# Side-chain choices in a nanobody against CB1 cannabinoid receptor-interacting protein 1

An arginine on one of the target's strands gave this site its character: in the starting complex, two binder loops lay against it and formed hydrogen bonds to it. Around it were a patch of valine and leucine side chains, a loop bearing glutamate and lysine, and a second arginine. The target was CB1 cannabinoid receptor-interacting protein 1 from Neoheterodontei, and the binder was a nanobody (VHH) of 125 residues. All structures and binding effects here were computed, not measured, and may be mistaken.

Target sequence: MIPNLNMSIRIFKVDGATPIHMKPDGKRFQQAFTLKLNKDTDHVMAFNLRPATCIRKLMVNGELHKLELVKGKANDEEMDGRTYRTLFTTKGFELTKSGKRREILILIELENGVYMKVTLQCKVYAPGDKSHAQWGDKLSMIDMNCSLDPAHNYITILKEKYL

Starting binder: EVQLVESGGGLVQPGGSLRLSCAASGFIFILYAISWVRQAPGKGLEWIGRILLSGDTSYNPSLKSLVTISRDNSKNTLYLQMNSLRAEDTATYYCARSDVLDDEARDGPDDLSYWGQGTTVTVSS

Co-folded model of the target and the binder:
Amino acid sequence: MIPNLNMSIRIFKVDGATPIHMKPDGKRFQQAFTLKLNKDTDHVMAFNLRPATCIRKLMVNGELHKLELVKGKANDEEMDGRTYRTLFTTKGFELTKSGKRREILILIELENGVYMKVTLQCKVYAPGDKSHAQWGDKLSMIDMNCSLDPAHNYITILKEKYL
Amino acid sequence: EVQLVESGGGLVQPGGSLRLSCAASGFIFILYAISWVRQAPGKGLEWIGRILLSGDTSYNPSLKSLVTISRDNSKNTLYLQMNSLRAEDTATYYCARSDVLDDEARDGPDDLSYWGQGTTVTVSS
């Protein structure tokens, strides 16, 4: 029996709590959506896991990230979920050349040695670019329905929705 | 470990101004909302205000004309500027971390997850 996990990811700029934008890319690239990011920009990256599941380690592009556990509200609708925050920065990213996309690889180690990989696709624009980086839809969250692979202690993403 | 350390308290004359600081460590400061709260001698806790990740502030309406909250993310420091101080502003002033995100924020106090030890302000002639 494969247990179900629902995970959502939120990403927004720390400065001004400004949403990032995305565009659909059809099937021209590995991912259906491309996130539009500015270089040299700090973001909140938040993970919500339902049912409540511990994240032991988070790596983004091979770098270990410090996770901050978000304290849930007392005895209300959040008691069956668990939320983490981390700082995601595009400091050190290169601008993305015309016709290209960049991947952001997220490796998540959960409790009991279970892990999952999330691959995001993005295009990186100049710091403060508002002309290209802000065209497209605002990203609210990425919702993922997941299940544990019974043979291999990893999570498979069955469906993802960009909202 | 999460630490919040207030400083800058002391004796000030009525009508004076004072700036309090709150030094944060043990967590990623820029990811959190931070509040100021005070407690006058013999009284309950009184929420002063909050600054969100975005920099947006919200204040107790009865104190709004008196105070300004700011943050310096490069120094992991929160500030409370107080002006036109009165004897009733004598209190211990605390900073406290809130886990609220900007789209969850409401007017008024949030649940506060970690507290500092406080710094005492005395307003007296």
């Amino acid at each position: 029996m494969i247990p179900n996990l629902n995970m959502s990811i939120r990403i927004f700029k720390v400065d001004g709590a400004t949403p990032i934008h995305m565009k659909p890319d059809g099937k021209r690239f590995q991912q259906a959506f491309t996130l539009k990011l500015n270089k040299d920009t700090d973001h909140v990256m938040a993970f919500n896991l339902r049912p409540a599941t511990c994240i032991r380690k988070l790596m983004v592009n091979g770098e270990l990230h410090k996770l901050e556990l978000v304290k849930g509200k007392a005895n209300d609708e959040e008691m069956d979920g668990r939320t983490y925050r981390t700082l995601f920065t595009t400091k050190g990213f290169e601008l993305t050349k015309s016709g290209k996309r960049r991947e952001i690889l997220i490796l998540i180690e959960l409790e009991n040695g279970v892990y999952m990989k999330v691959t995001l696709q993005c295009k990186v624009y100049a710091p403060g670019d508002k002309s290209h980086a802000q065209w497209g839809d605002k990203l609210s969250m990425i919702d993922m329905n997941c299940s544990l692979d019974p043979a291999h202690n990893y999570i498979t993403i069955l469906k993802e929705k960009y909202l | 470990e999460v630490q919040l350390v207030e400083s800058g308290g002391g004796l000030v004359q009525p009508g004076g101004s004072l700036r309090l600081s709150c030094a944060a460590s043990g967590f990623i400061f820029i990811l959190y909302a931070i509040s100021w709260v005070r407690q006058a001698p013999g009284k309950g806790l009184e929420w002063i205000g909050r600054i969100l990740l975005s920099g947006d502030t919200s204040y107790n309406p009865s104190l709004k004309s008196l105070v300004t909250i700011s943050r310096d993310n490069s120094k992991n420091t929160l500030y409370l500027q107080m002006n036109s101080l009165r004897a009733e502003d004598t209190a211990t002033y605390y900073c406290a971390r809130s886990d609220v995100l900007d789209d969850e924020a409401r007017d008024g106090p949030d649940d506060l997850s970690y507290w500092g030890q406080g710094t005492t302000v005395t307003v007296s002639s």

Numbering runs sequentially along each chain and follows no antibody scheme. The central arginine was target R85, contacted by the binder's CDR1 and CDR3 loops, while CDR2 lay near target G16 and A17. Each design made one substitution in the best sequence so far, called the incumbent.

## 1. L53->F

The L53->F variant, altered in CDR2, was predicted to bind more weakly than the starting design. The leucine had only grazed target V14 and V44. A larger hydrophobic group might have closed that gap, but phenylalanine gave no reliable complex, perhaps because a flat ring suited the space poorly. The start remained the incumbent.

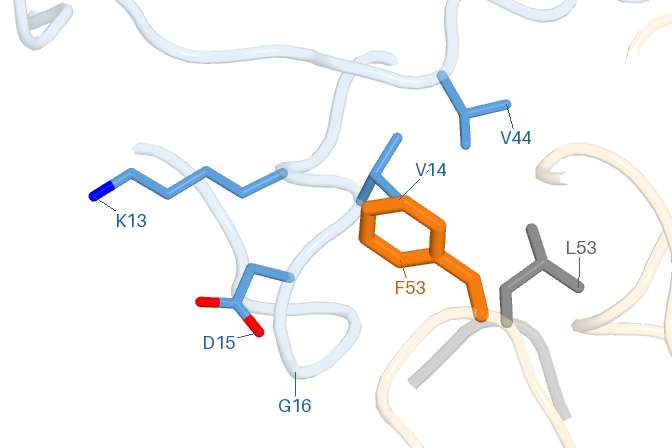
L53->F, overlaid on the earlier pose near target V14, G16 and V44, with the old side chain gray, the new one orange and target residues blue. Throughout, dashed lines are the polar contacts of just the one model drawn; the discussion ignores those that don't recur across predictions.

## 2. F27->N

With F27->N in CDR1, the complex was expected to form less readily. The phenylalanine had made only marginal contact with target E68, and the variant could not be placed with confidence. So light a contact did not explain the loss, although the ring may have supported the shape of its own loop.

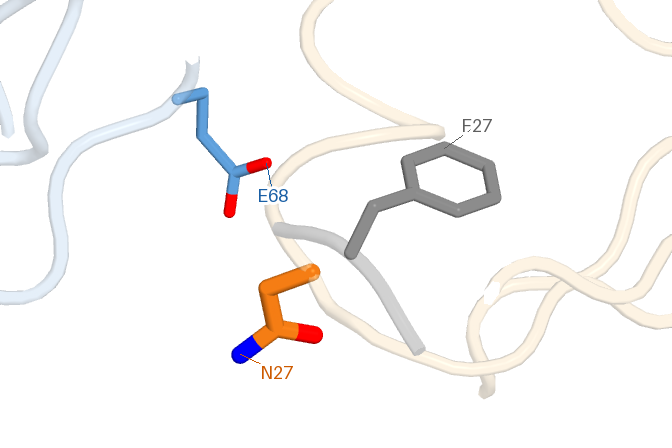
F27->N, overlaid on the earlier pose beside target E68.

## 3. Y32->L

As for Y32->L in CDR1, the binder ended up with worse predicted binding. Tyrosine had rested against target E68 and R85 and formed a hydrogen bond to E68. Leucine removed both the ring and the hydroxyl, and no dependable arrangement emerged, so this design alone could not show which mattered.

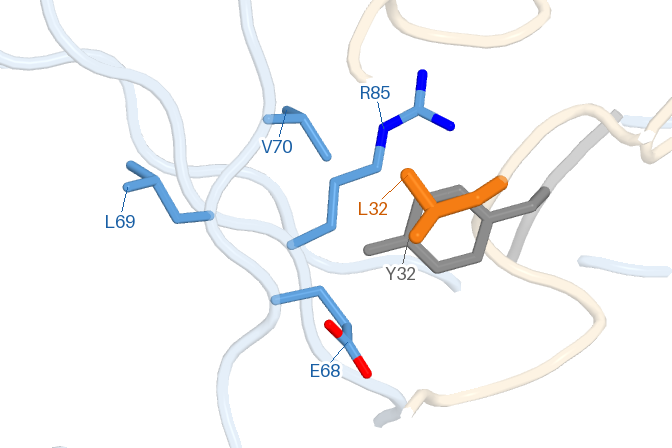
Y32->L with target E68, L69, V70 and R85.

## 4. D103->F

The D103->F variant, altered in CDR3, showed weaker computed binding than the incumbent. The aspartate had formed a salt bridge with target R10, which an uncharged ring cannot do. The variant's placement was uncertain, but losing the charge pair was a plausible cause.

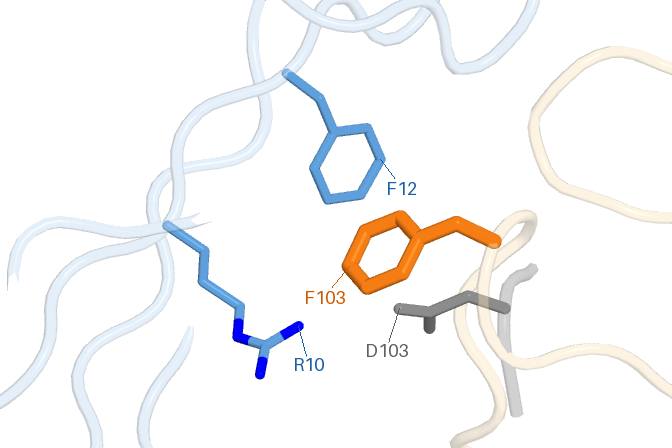
D103->F with target R10 and F12.

## 5. L31->Y

When the binder underwent L31->Y in CDR1, its complex was predicted to form less readily. Leucine had nestled among target V44, R85, T86 and L87, with a backbone hydrogen bond to R85. Tyrosine yielded no trustworthy structure, and its longer, polar-tipped side chain was probably hard to accommodate there.

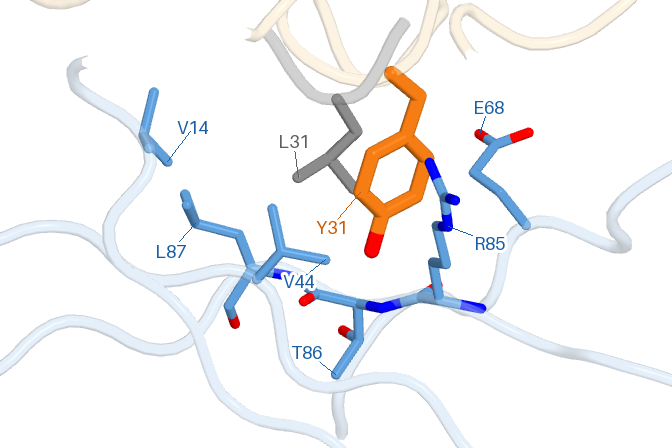
L31->Y among target V44, R85, T86 and L87.

## 6. L53->I

With L53->I in CDR2, the binder ended up binding far better in the prediction, and this design became the incumbent. Where leucine had skimmed target V14 and V44, isoleucine packed against both. Elsewhere, binder E104 gained a salt bridge with target K73, and binder S113 met target K71.

Leucine and isoleucine are isomers, so the difference lay in shape. Isoleucine branches next to the backbone, which likely put its hydrophobic bulk where the two valines could reach it.

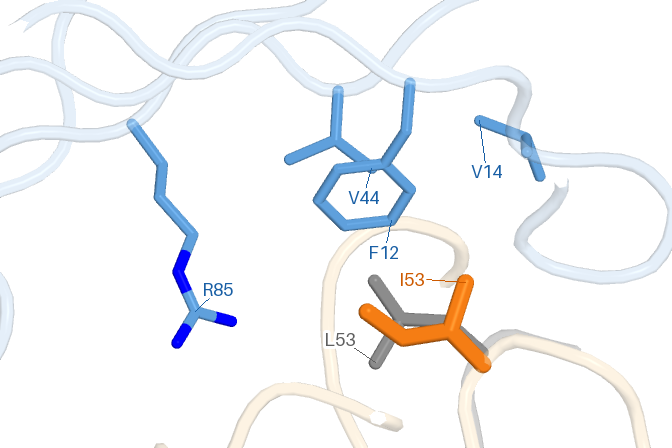
L53->I with target F12, V14, V44 and R85.

## 7. L31->F

The L31->F variant was predicted to bind far more weakly than the new incumbent. In that incumbent, this CDR1 leucine lay against target V44, T86 and L87 and kept its backbone hydrogen bond to R85. Phenylalanine, like tyrosine, left the complex unresolved. Since it has no hydroxyl, the bulk or shape of the ring seemed to be the shared problem.

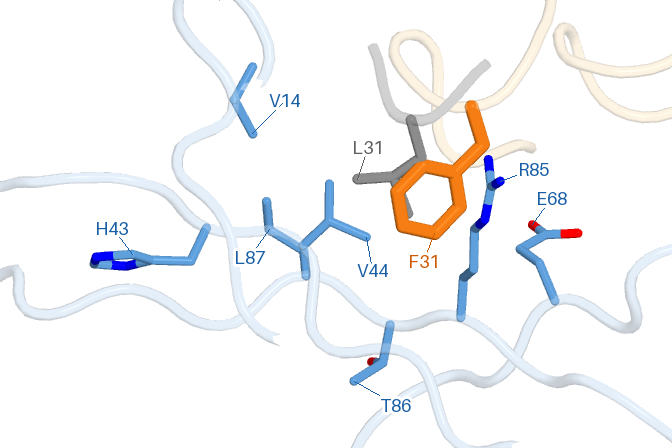
L31->F among target V44, R85, T86 and L87.

## 8. S54->G

After S54->G in CDR2, the complex was expected to form more readily, and the substitution was carried forward. Serine had pressed against target G16 and A17, whereas glycine only brushed these and V14. The salt bridge from binder E104 to target K73 disappeared, as did the contact of binder Y114 with target K71.

The contacts therefore did not explain the gain. Glycine permits backbone angles that other residues resist, and it may have let CDR2 sit more comfortably beside the target loop.

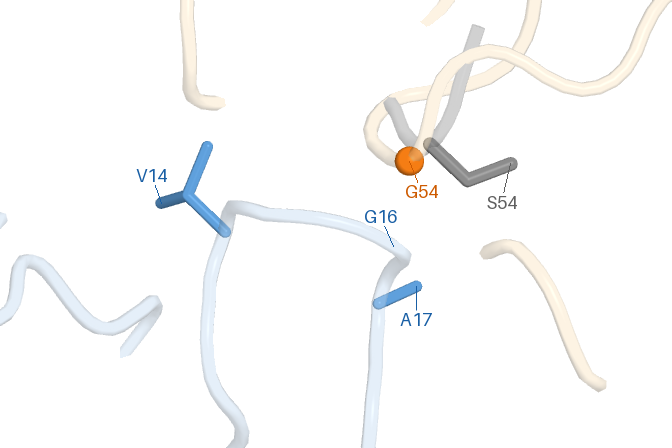
S54->G beside target V14, G16 and A17.

## 9. I53->V

As for I53->V in CDR2, modelled binding came out worse, and isoleucine stayed. Valine kept the packing on target V14 but lost that on V44. It branches as isoleucine does but is a carbon shorter, which suggested that reach contributed along with branching.

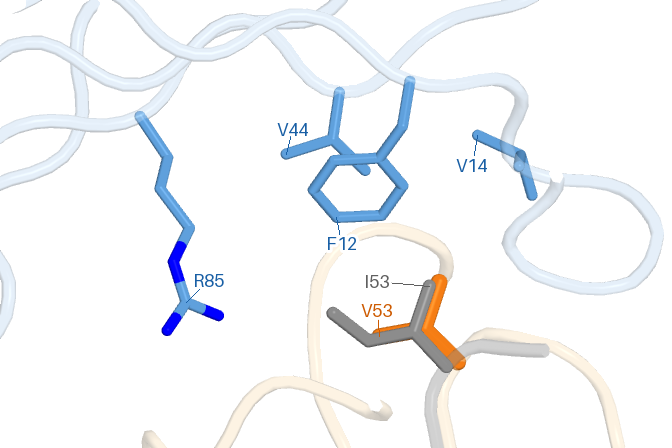
I53->V with target F12, V14, V44 and R85.

## 10. D99->E

The D99->E variant, altered in CDR3, had weaker predicted binding than the incumbent. Aspartate had lain along target V70, K71 and G72, hydrogen bonding to the backbone of the latter two. Glutamate still touched V70 and K71 and kept a backbone hydrogen bond to target R85, but it lost the bonds to the loop.

Binder Y114 regained contact with target K71, without rescuing the design. With charge unchanged, the extra methylene presumably carried the carboxylate out of position.

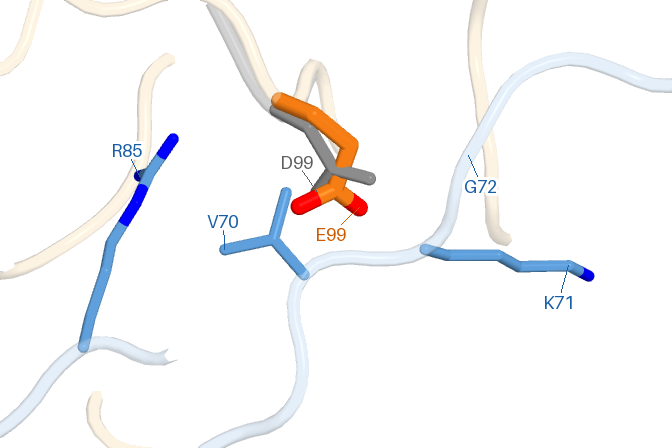
D99->E with target V70, K71, G72 and R85.

## 11. G54->N

With G54->N in CDR2, the complex was predicted to form far less readily. Asparagine stayed in faint contact with target V14 and G16, but no longer reached A17, and binder D102 lost its packing on A17 too. Together with the serine comparison, this suggested that a side chain here strained the loop or crowded its neighbours.

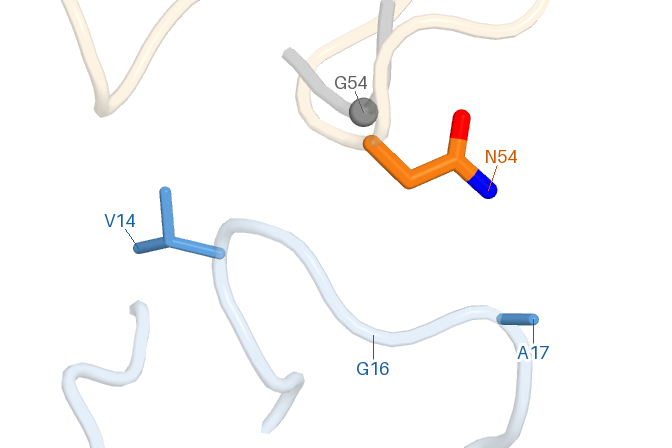
G54->N beside target V14, G16 and A17.

## 12. F27->N

When F27->N was made in the current incumbent, the binder ended up with far worse computed binding. The CDR1 ring had been at the fringe of target K66 and E68, and once more the variant had no convincing placement. A structural role for the ring remained a reasonable inference. Sparse contact with the target evidently did not make a residue dispensable.

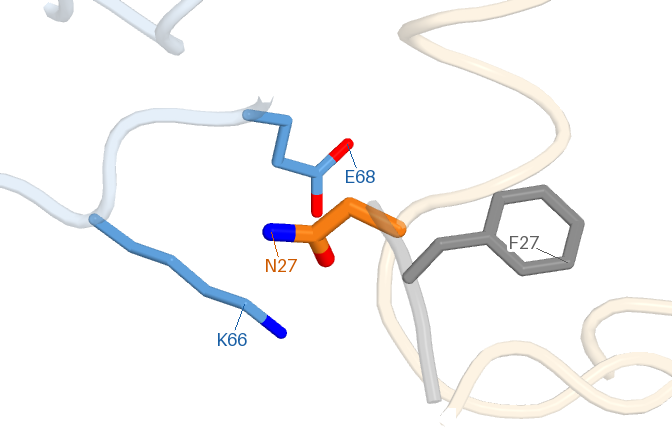
F27->N, overlaid on the earlier pose beside target K66 and E68.

## 13. D99->S

The D99->S variant was expected to bind far more weakly than the incumbent. It gave up the CDR3 carboxylate that had bonded to the backbone of target K71 and G72, and its binding mode could not be settled. Serine is shorter and neutral, while glutamate had been longer and charged, so the position appeared to need aspartate's particular combination of reach and chemistry.

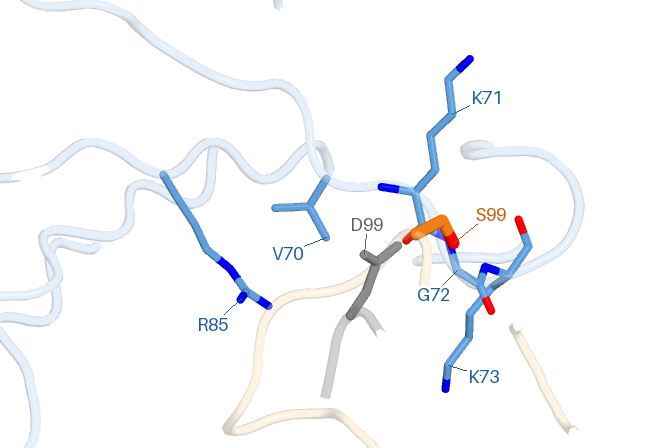
D99->S, overlaid on the earlier pose near target V70, K71, G72 and R85.

## 14. Y32->F

Once the binder underwent Y32->F in CDR1, its complex was predicted to form more readily, and this design became the incumbent. The ring still lay against target E68 and R85, although the hydrogen bond to E68 was gone. Binder R97 gained a hydrogen bond to the backbone of target L69, and binder Y114 settled against target K71.

Read alongside the leucine design, this pointed to the ring as the useful part of tyrosine. A hydroxyl must shed water to enter an interface, and its hydrogen bond may not have repaid that cost.

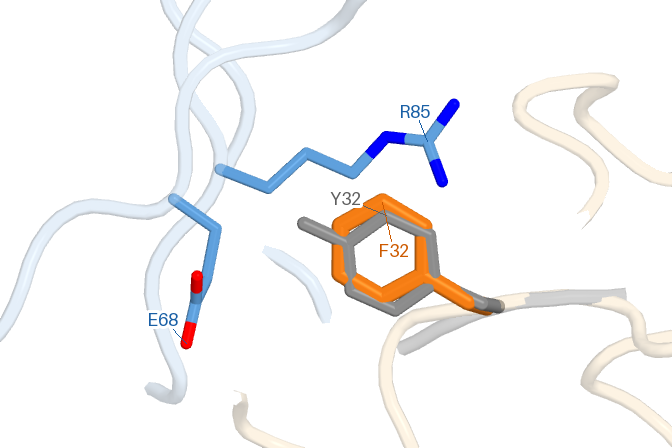
Y32->F with target E68 and R85.

## 15. I53->F

As for I53->F in CDR2, predicted binding ended up far worse. Phenylalanine kept isoleucine's contacts with target V14 and V44 and added A17, while binder D103 came against target F12. However, binder R97 lost its bond to the backbone of target L69. The ring may have won its extra contact by nudging the binder out of a better overall fit.

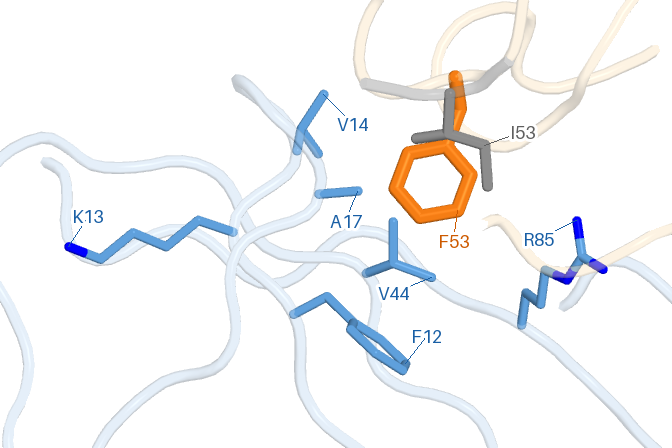
I53->F with target F12, V14, A17 and V44.

## 16. I53->V

The I53->V variant, now made alongside binder F32, showed predicted binding on par with the incumbent and was not adopted. Valine again retained target V14 and gave up V44. The same local change had carried a penalty earlier, so its cost seemed to depend on the surrounding sequence, in a way these contacts did not explain.

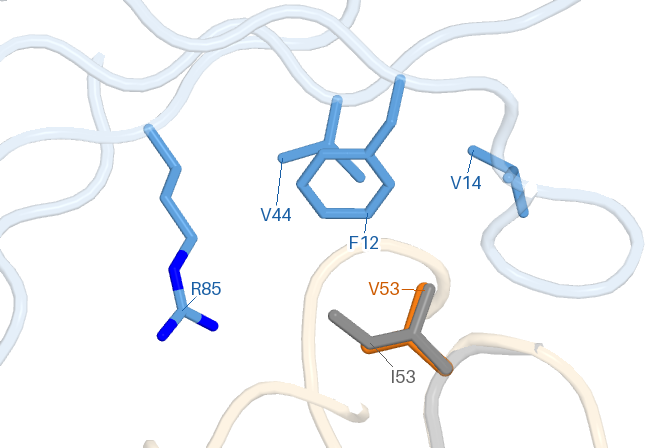
I53->V near target F12, V14, V44 and R85.

## 17. I28->T

With I28->T in CDR1, the complex was expected to form about as readily, and the incumbent stood. Isoleucine had leaned on target K66 and E68, with a backbone hydrogen bond to E68. Threonine kept those E68 interactions and added a side-chain hydrogen bond to it, but lost K66. The polar gain and the packing loss apparently balanced.

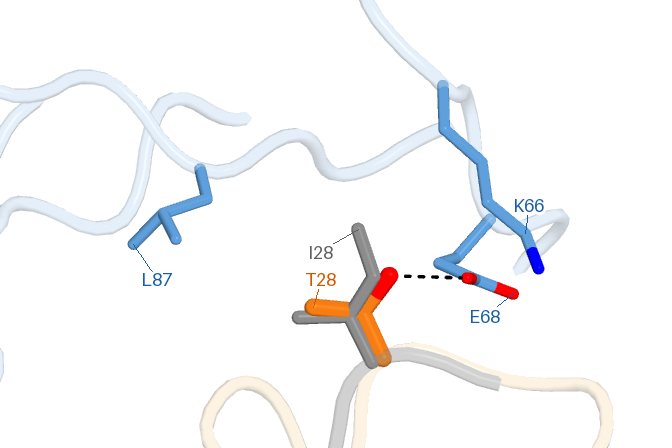
I28->T with target K66, E68 and L87.

## What the target wanted from a binder

The best overall was design 14, which carried L53->I, S54->G and Y32->F. Its interface was modelled with confidence, and it was predicted to bind far better than the start.

Final binder: EVQLVESGGGLVQPGGSLRLSCAASGFIFILFAISWVRQAPGKGLEWIGRILIGGDTSYNPSLKSLVTISRDNSKNTLYLQMNSLRAEDTATYYCARSDVLDDEARDGPDDLSYWGQGTTVTVSS

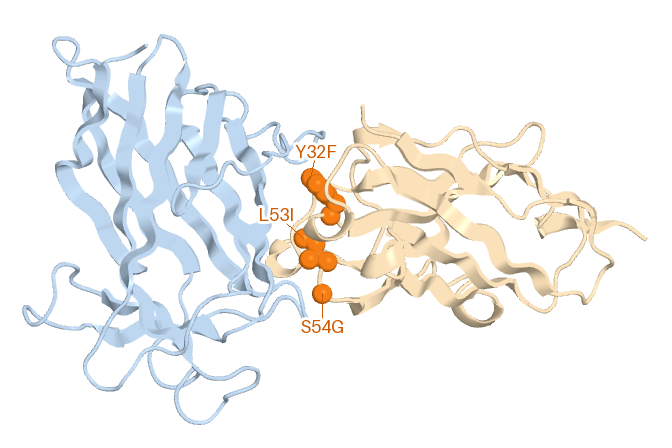
The whole final complex, with the target pale blue, the binder pale orange and the side chains that differ from the start as orange spheres.

In CDR1, the predictions favored leucine at position 31, against target V44 and the strand from R85 to L87, and phenylalanine at 32, against target E68 and R85. They also favored keeping binder F27 despite its slight contact, while position 28 accepted isoleucine or threonine.

In CDR2, they favored a beta-branched hydrophobic residue at 53, facing target V14 and V44, with isoleucine more dependable than valine, followed by glycine at 54. In CDR3, they favored aspartate at 99, for the target backbone around K71, and at 103, for a salt bridge with target R10.

The predictions argued against aromatic rings at binder positions 31, 53 and 103, leucine at 32, asparagine at 27 or 54, and glutamate or serine at 99. Across this site, a side chain of fitting shape and length did more for predicted binding than added bulk.